Scientist: A phenylalanine sits in a loop of our target, an MbtH-like domain-containing protein from Streptomyces, and a 90-residue minibinder lies against it.

The target is: MKCSARLTNSFAGEWELYVVTDGTSLDWPEHSFERTAPVPTLQERADALALLGYSVADEVAWEWQEIPSGVMDRVELLASVNVQPMGGAA

The starting binder is: MSLSELKELLEMLERSKDREAAVEGITFVMIRLLSKIREAAAKGDEEELRKAIDLFRKAKHAYDDIYEEVRRARRRRRRRRGRGRRRRRQ

Predicted complex (target, then binder):
């Protein structure tokens, strides 16, 4: 089963990572890095995903995009990558 | 609307097939949540404030996901009509 992990700073500028699963946003597992800078490194993202029970699928690079912001003095970013459950989590 | 009612509305919107209407509906939910956050902060109601902020964060994650879905669908339609050729990647 393939899931998508998202890394974003769209809430108050703080970096957080979550995994889009079958449920609604209320069910998505998430991890806050509790900082506005610097952007989490690849290792930090992998470690956070492992805490949530996921690993990055294959050798796929994160895809970055700028998302619309309601705050004009902040750039909001979102990165995505395919992930898979490590122990059959779904 | 209460936080419980806004939570139910968010879940309903995330499951809606009309994704453009869902984006508009989730925007409404976020606006109402900002009002609730402001009110709870003014009253010093820490529990209500925490709940409202948490729900807002989840609504924002849903908004980002569905908005990008709509944006990609719109871009695909323009490319088919205007370009005639698809670049492929993976």
């Amino acid at each position: 089963m393939k899931c998508s992990a998202r890394l974003t700073n769209s809430f108050a500028g703080e970096w957080e990572l979550y995994v889009v699963t079958d449920g609604t946003s209320l069910d998505w597992p998430e991890h806050s890095f509790e900082r506005t800078a610097p952007v989490p490194t690849l290792q930090e993202r992998a470690d956070a995903l492992a805490l949530l029970g996921y690993s990055v699928a294959d050798e796929v690079a994160w895809e970055w995009q700028e998302i619309p912001s309601g705050v004009m003095d902040r750039v909001e970013l979102l990165a995505s990558v395919n992930v898979q459950p490590m122990g059959g989590a779904a | 609307m209460s936080l419980s009612e806004l939570k139910e509305l968010l879940e309903m919107l995330e499951r809606s097939k009309d994704r453009e209407a869902a984006v508009e509906g989730i925007t409404f939910v976020m606006i109402r949540l900002l009002s609730k956050i402001r009110e709870a902060a003014a009253k010093g109601d820490e529990e209500e404030l925490r709940k409202a902020i948490d729900l807002f964060r989840k609504a924002k994650h849903a908004y980002d996901d569905i908005y990008e879905e709509v944006r990609r669908a719109r871009r695909r339609r323009r490319r088919r009509r205007g370009r005639g050729r698809r670049r492929r990647r993976q």

What evidence do we have?

Colleague: The structures and binding outcomes are all computed estimates, with nothing measured. The binder's third helix runs across the target's strands and loops, including that Phe11, while its first helix meets target Thr24, Ser25 and Leu26. Each variant is compared with the baseline, the best design so far.

Scientist: What does Arg15Tyr + Ala62Pro do to the binder?

Colleague: It is predicted to bind much more weakly, with no reliable pose. Arg15, in the first helix, only grazes target Thr24, and Ala62, in the third, grazes target Ser25 and Trp28. Proline could disrupt that helix, though the two changes aren't separated.

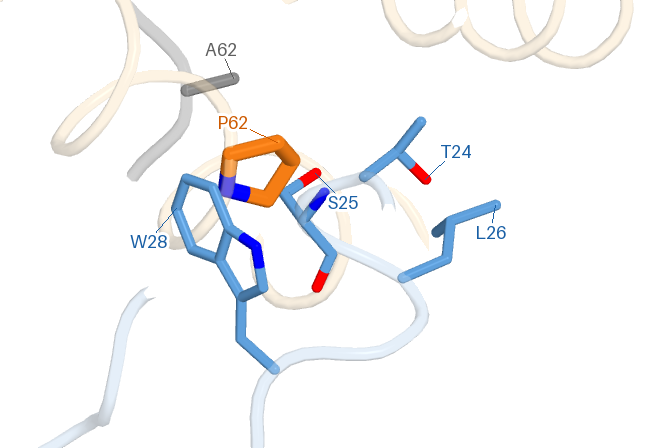
Ala62Pro overlaid on the baseline pose near target Ser25 and Trp28, with the old side chain gray, the new one orange and target residues blue. Dashes in these pictures mark polar contacts in a single prediction; the description keeps to bonds found in a majority of the models.

Scientist: And Lys58Gln + Arg71Lys, both in the third helix?

Colleague: Predicted binding is far weaker, and the binder can't be placed confidently. Lys58 lies against target Ser25 and Leu26 and forms a salt bridge with target Glu30, which neutral glutamine cannot make. Arg71 only brushes target Glu66, so I suspect position 58, without proof.

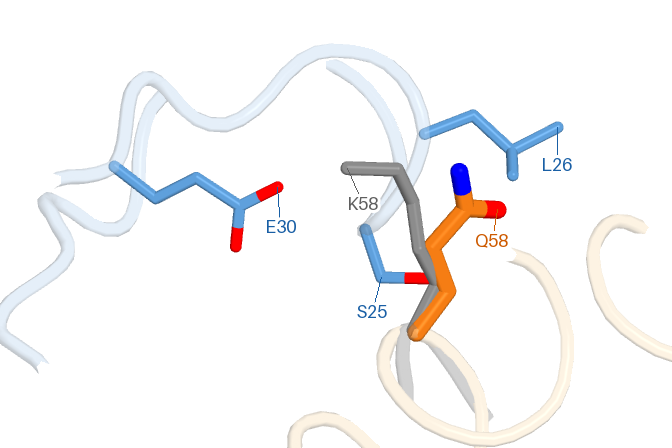
Lys58Gln overlaid on the baseline pose beside target Ser25, Leu26 and Glu30.

Scientist: How about Arg57Phe on its own?

Colleague: That is also predicted to bind much more weakly, without a dependable pose. Arg57 rests on target Phe11 and pairs with target Glu16 and Glu30. A rigid, uncharged ring probably suits that acidic patch poorly.

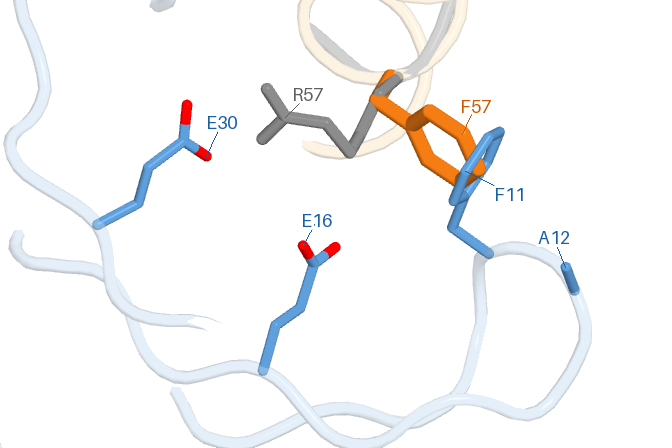
Arg57Phe overlaid on the baseline pose near target Phe11, Glu16 and Glu30.

Scientist: What comes of Glu11Tyr + Tyr67Phe?

Colleague: Much weaker predicted binding, and no settled pose. Glu11, in the first helix, touches target Leu26, while Tyr67, in the third, lies on target Pro68. One change adds bulk and the other removes a hydroxyl; either could be responsible.

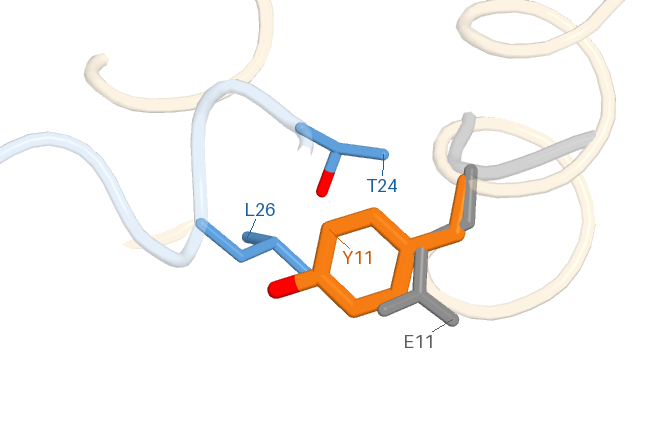
Glu11Tyr overlaid on the baseline pose beside target Thr24 and Leu26.

Scientist: Arg72Tyr, farther along the third helix?

Colleague: It is predicted to bind far more weakly, again with no trustworthy pose. Arg72 has no consistent target contact, so the contacts don't explain this.

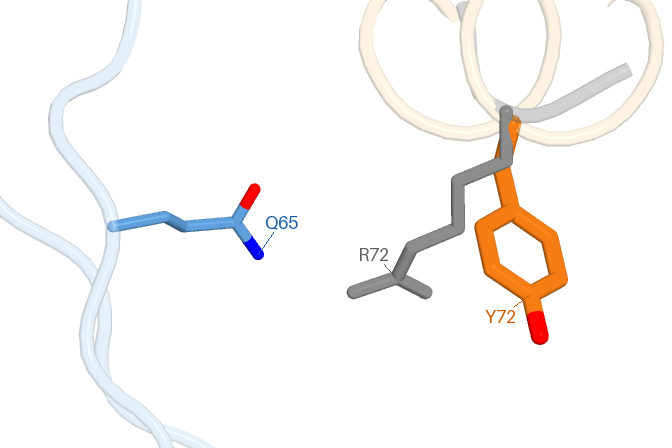
Arg72Tyr overlaid on the baseline pose near target Gln65.

Scientist: What about Phe56Thr in the same helix?

Colleague: This variant is predicted to bind more tightly and becomes the baseline. Threonine touches target Phe11 just as phenylalanine does, while binder Arg57 loses its salt bridge to target Glu30. A smaller side chain may fit better, but the contacts offer no clear reason.

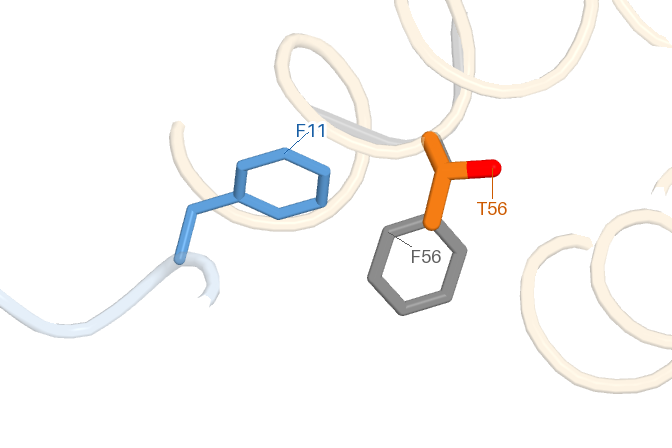
Phe56Thr beside target Phe11.

Scientist: And Ile31Lys, in the second helix?

Colleague: Predicted binding tightens, so this change is carried forward too. Ile31 has no steady contact, whereas lysine reaches target Val71, plausibly with its long hydrocarbon stem. Binder Met30 and Leu34 join it there, and Lys60 settles against target Ser69. Engaging this loop seems to outweigh the hydrogen bonds that binder Lys60 and Asp64 lose to target Ser10.

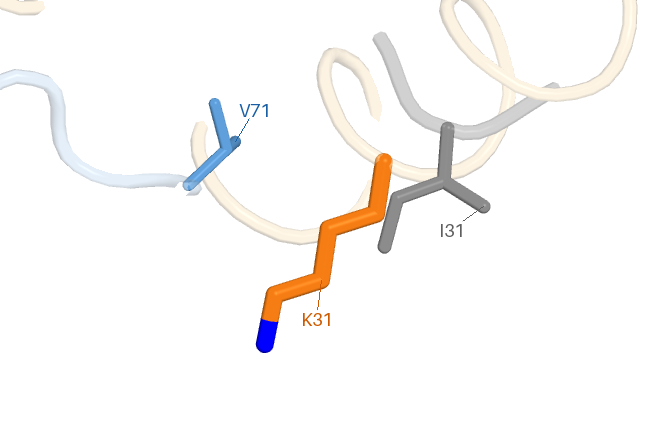
Ile31Lys beside target Val71.

Scientist: What does Met30Thr do next door?

Colleague: It is predicted to bind more weakly. Methionine reaches target Val71, but the shorter threonine doesn't, and binder Lys31 and Leu34 lose that contact too. Although Asp64 regains its bond to target Ser10, the hydrophobic cluster appears to matter more.

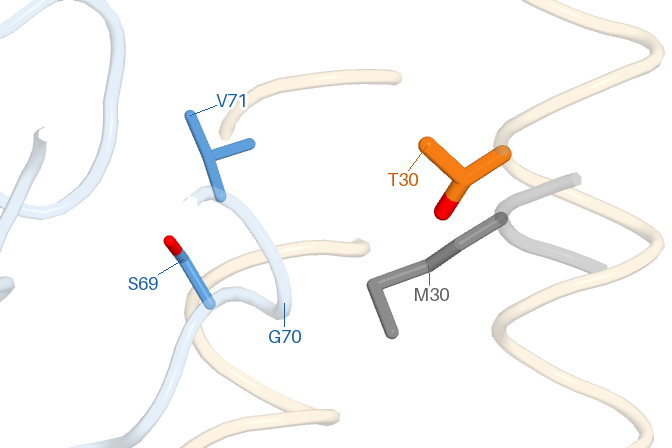
Met30Thr near target Ser69, Gly70 and Val71.

Scientist: And Tyr63Leu, in the third helix?

Colleague: The prediction is weaker binding. Tyrosine lies on target Gly70, where the absence of a side chain lets a ring approach closely. Leucine makes no lasting contact, and all three second-helix residues leave target Val71, though Asp64 again bonds to target Ser10. The ring may help position that loop.

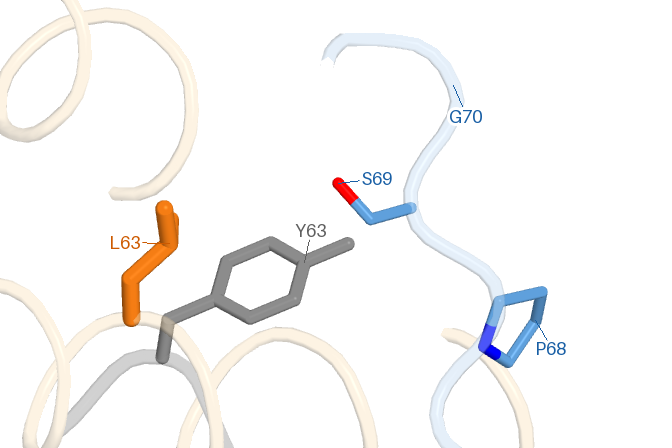
Tyr63Leu near target Pro68, Ser69 and Gly70.

Scientist: How does Arg15Lys fare?

Colleague: Predicted binding is about the same, so the baseline stays. Both long, positive side chains rest on target Thr24. Binder Asp65 loses contact with target Val20, at no apparent cost.

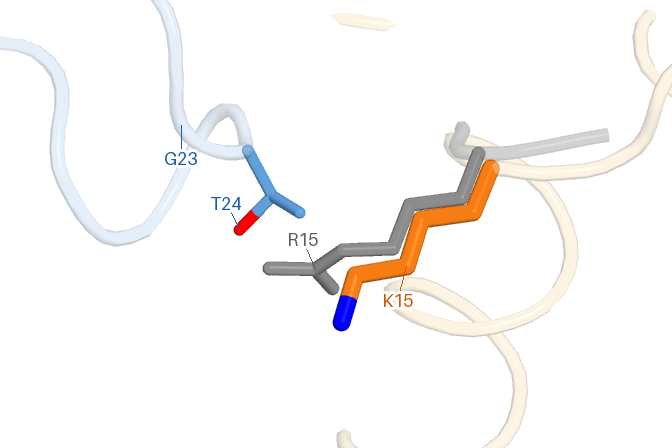
Arg15Lys beside target Gly23 and Thr24.

Scientist: What about Lys31Glu + Asp64Gly?

Colleague: Together they are predicted to bind more weakly. Glutamate doesn't hold target Val71, and glycine only skims target Ile67, which Asp64 packs against. Binder Lys60 leaves target Ser69, while His61 gains a backbone hydrogen bond to target Tyr18. Both changes remove packing, and glycine can loosen a helix, so neither takes the blame alone.

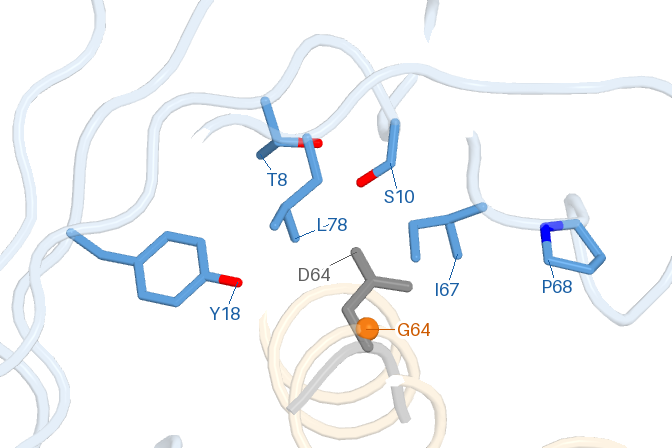
Asp64Gly near target Tyr18, Ile67 and Leu78.

Scientist: Ile53Leu, early in the third helix?

Colleague: No real difference is predicted. These equally sized hydrophobic residues both sit against target Phe11, which seems indifferent to their branching.

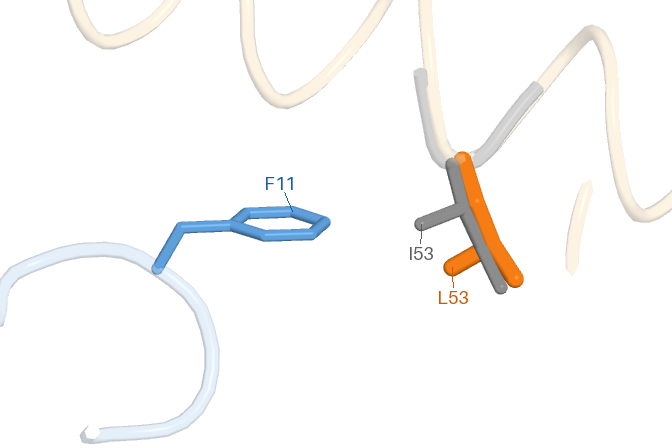
Ile53Leu beside target Phe11.

Scientist: And Arg57Lys?

Colleague: It is predicted to bind about as tightly. In this baseline, Arg57 bridges to both target Glu16 and Glu30. Lysine loses those bridges but keeps the contact with target Phe11. Given the phenylalanine result, a flexible, positive side chain may matter more than particular salt bridges.

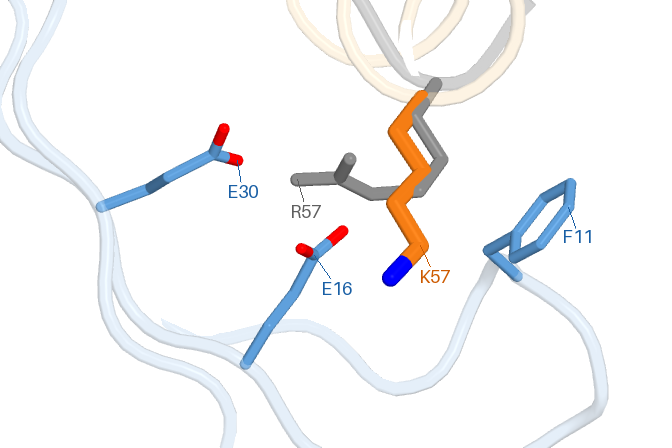
Arg57Lys near target Phe11, Glu16 and Glu30.

Scientist: What happens with Glu14Arg, in the first helix?

Colleague: Predicted binding becomes much weaker. Glu14 nestles against target Thr24 and Ser25, hydrogen bonding to the serine's side chain and backbone. Arginine touches target Trp28 instead. Binder Arg15 also loses target Thr24, and Lys58 loses target Ser25, which suggests the glutamate anchors this whole edge.

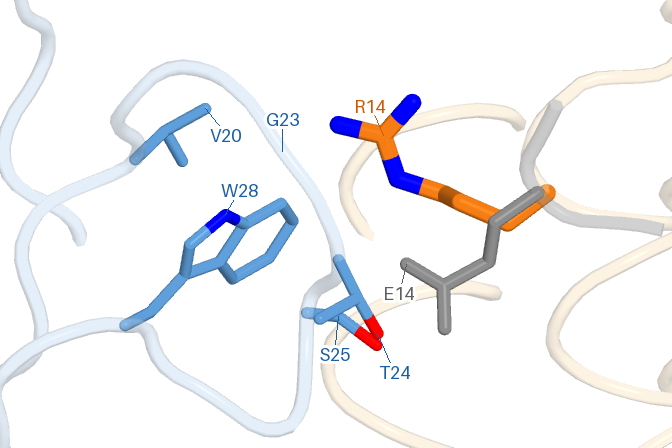
Glu14Arg near target Thr24, Ser25 and Trp28.

Scientist: And Arg15Asn beside it?

Colleague: Binding is predicted to be essentially unchanged. The shorter asparagine hardly reaches target Thr24, so arginine's contact there probably contributes little.

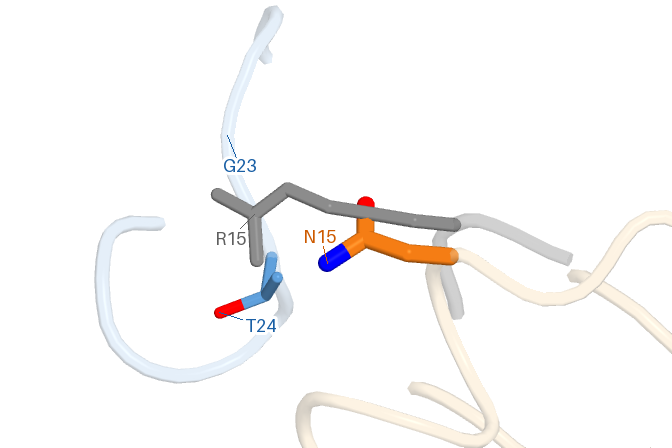
Arg15Asn near target Gly23 and Thr24.

Scientist: What do Asp64Gln + Arg78Ala do in the third helix?

Colleague: The pair is predicted to bind more tightly, and both enter the baseline. Asp64 packs only on target Ile67. Glutamine, longer and able to donate as well as accept hydrogen bonds, bonds to target Thr8, Ser10 and Tyr18 and packs against Thr8, Ile67 and Leu78. Packing on target Ser69 passes from binder Lys60 to Tyr63. Position 78 of the binder has no steady contact either way, so glutamine is the likelier cause, though it isn't tested alone.

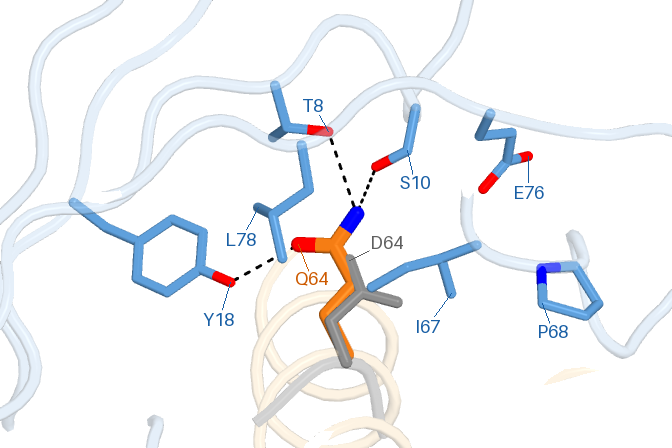
Asp64Gln among target Thr8, Ser10, Tyr18, Ile67 and Leu78.

Scientist: How about Arg15Thr?

Colleague: The predicted binding holds level. Threonine just brushes target Thr24, and binder Glu11 loses its contact there as well. As with asparagine, little seems to depend on reaching that residue from position 15.

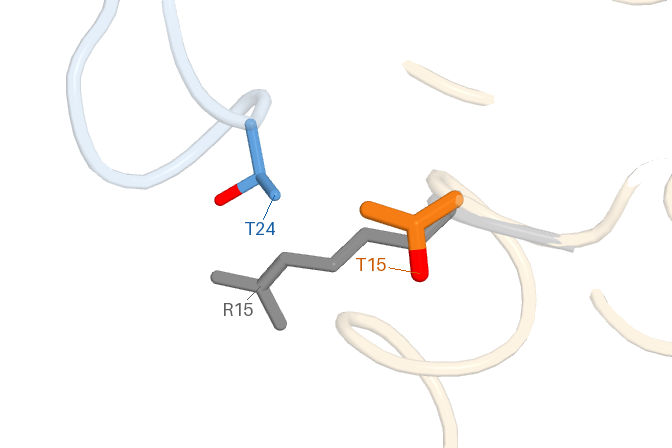
Arg15Thr near target Thr24.

Scientist: And Glu11Tyr + Lys60Gln?

Colleague: This variant is predicted to bind much more weakly and has no convincing pose. Glu11 lies against target Thr24 and Leu26. Lys60, in the third helix, touches target Ser10, hydrogen bonds to the backbone of target Ser69 and pairs with target Glu76. Losing its charge could hurt, but Glu11Tyr has now appeared in two variants with this outcome, so both are suspect.

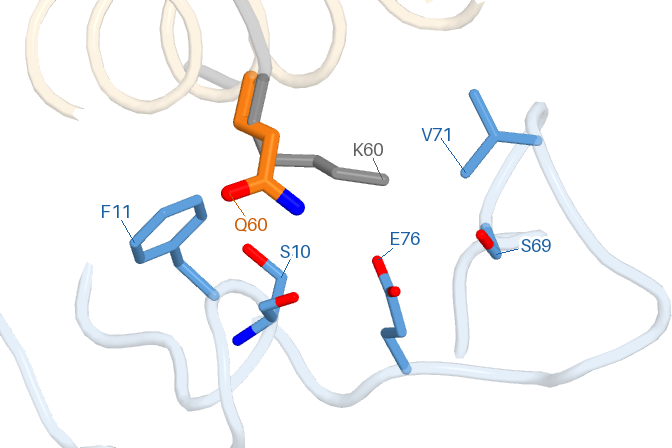
Lys60Gln overlaid on the baseline pose near target Ser10, Ser69 and Glu76.

Scientist: What about Glu11Leu + Tyr63Trp?

Colleague: It is predicted to bind about as well as the baseline, which stays. Leucine keeps the contacts with target Thr24 and Leu26, so charge seems dispensable there. Tryptophan stays on target Gly70 and trades Ser69 for Ile67 and Pro68. Binder Gln64 loses target Leu78, and Arg71 loses a hydrogen bond to the backbone of target Glu66, so gains and losses may cancel.

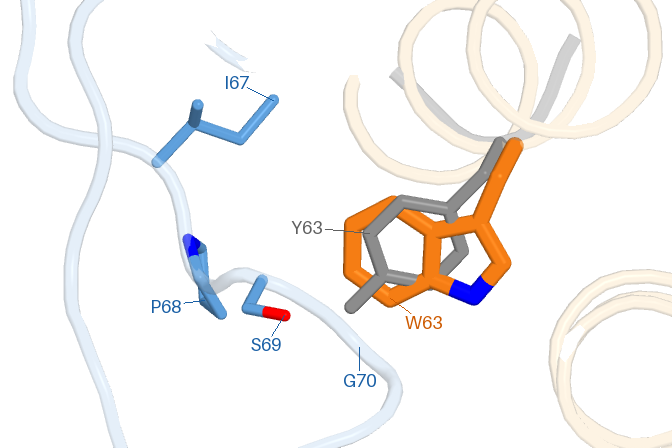
Tyr63Trp beside target Ile67, Pro68, Ser69 and Gly70.

Scientist: Which design comes out best overall?

Colleague: The one carrying Ile31Lys + Phe56Thr + Asp64Gln + Arg78Ala. It is predicted to bind much more tightly than the starting binder, with a confidently modelled interface.

Its sequence is: MSLSELKELLEMLERSKDREAAVEGITFVMKRLLSKIREAAAKGDEEELRKAIDLTRKAKHAYQDIYEEVRRARRRRARRRGRGRRRRRQ

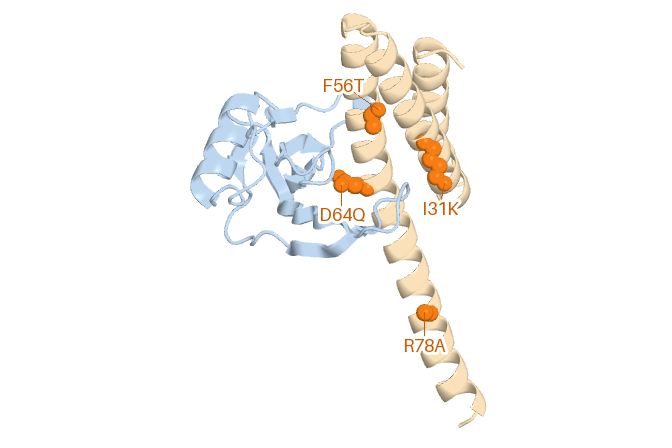
The final complex, with the target pale blue, the binder pale orange and the side chains that differ from the start as orange spheres.

Scientist: So what does this target want from a binder?

Colleague: The predictions favor glutamate at binder position 14 to hydrogen bond with target Ser25, and long side chains, Met30, Lys31 and Leu34, around target Val71. Along the third helix, they favor an aliphatic residue at 53, threonine over phenylalanine at 56, and arginine or lysine at 57, all against target Phe11. An aromatic ring suits 63, over target Gly70, and glutamine appears to suit 64, among target Thr8, Ser10 and Tyr18. Lys58 and Lys60 pair with target glutamates and look worth keeping, though neither is changed alone. Position 15 accepts several polar residues.

The predictions disfavor arginine at 14, threonine at 30, phenylalanine at 57, leucine at 63 and, for unclear reasons, tyrosine at 72. Tyrosine at 11, glutamate at 31, proline at 62 and glycine at 64 also call for caution, although each appears only alongside another change.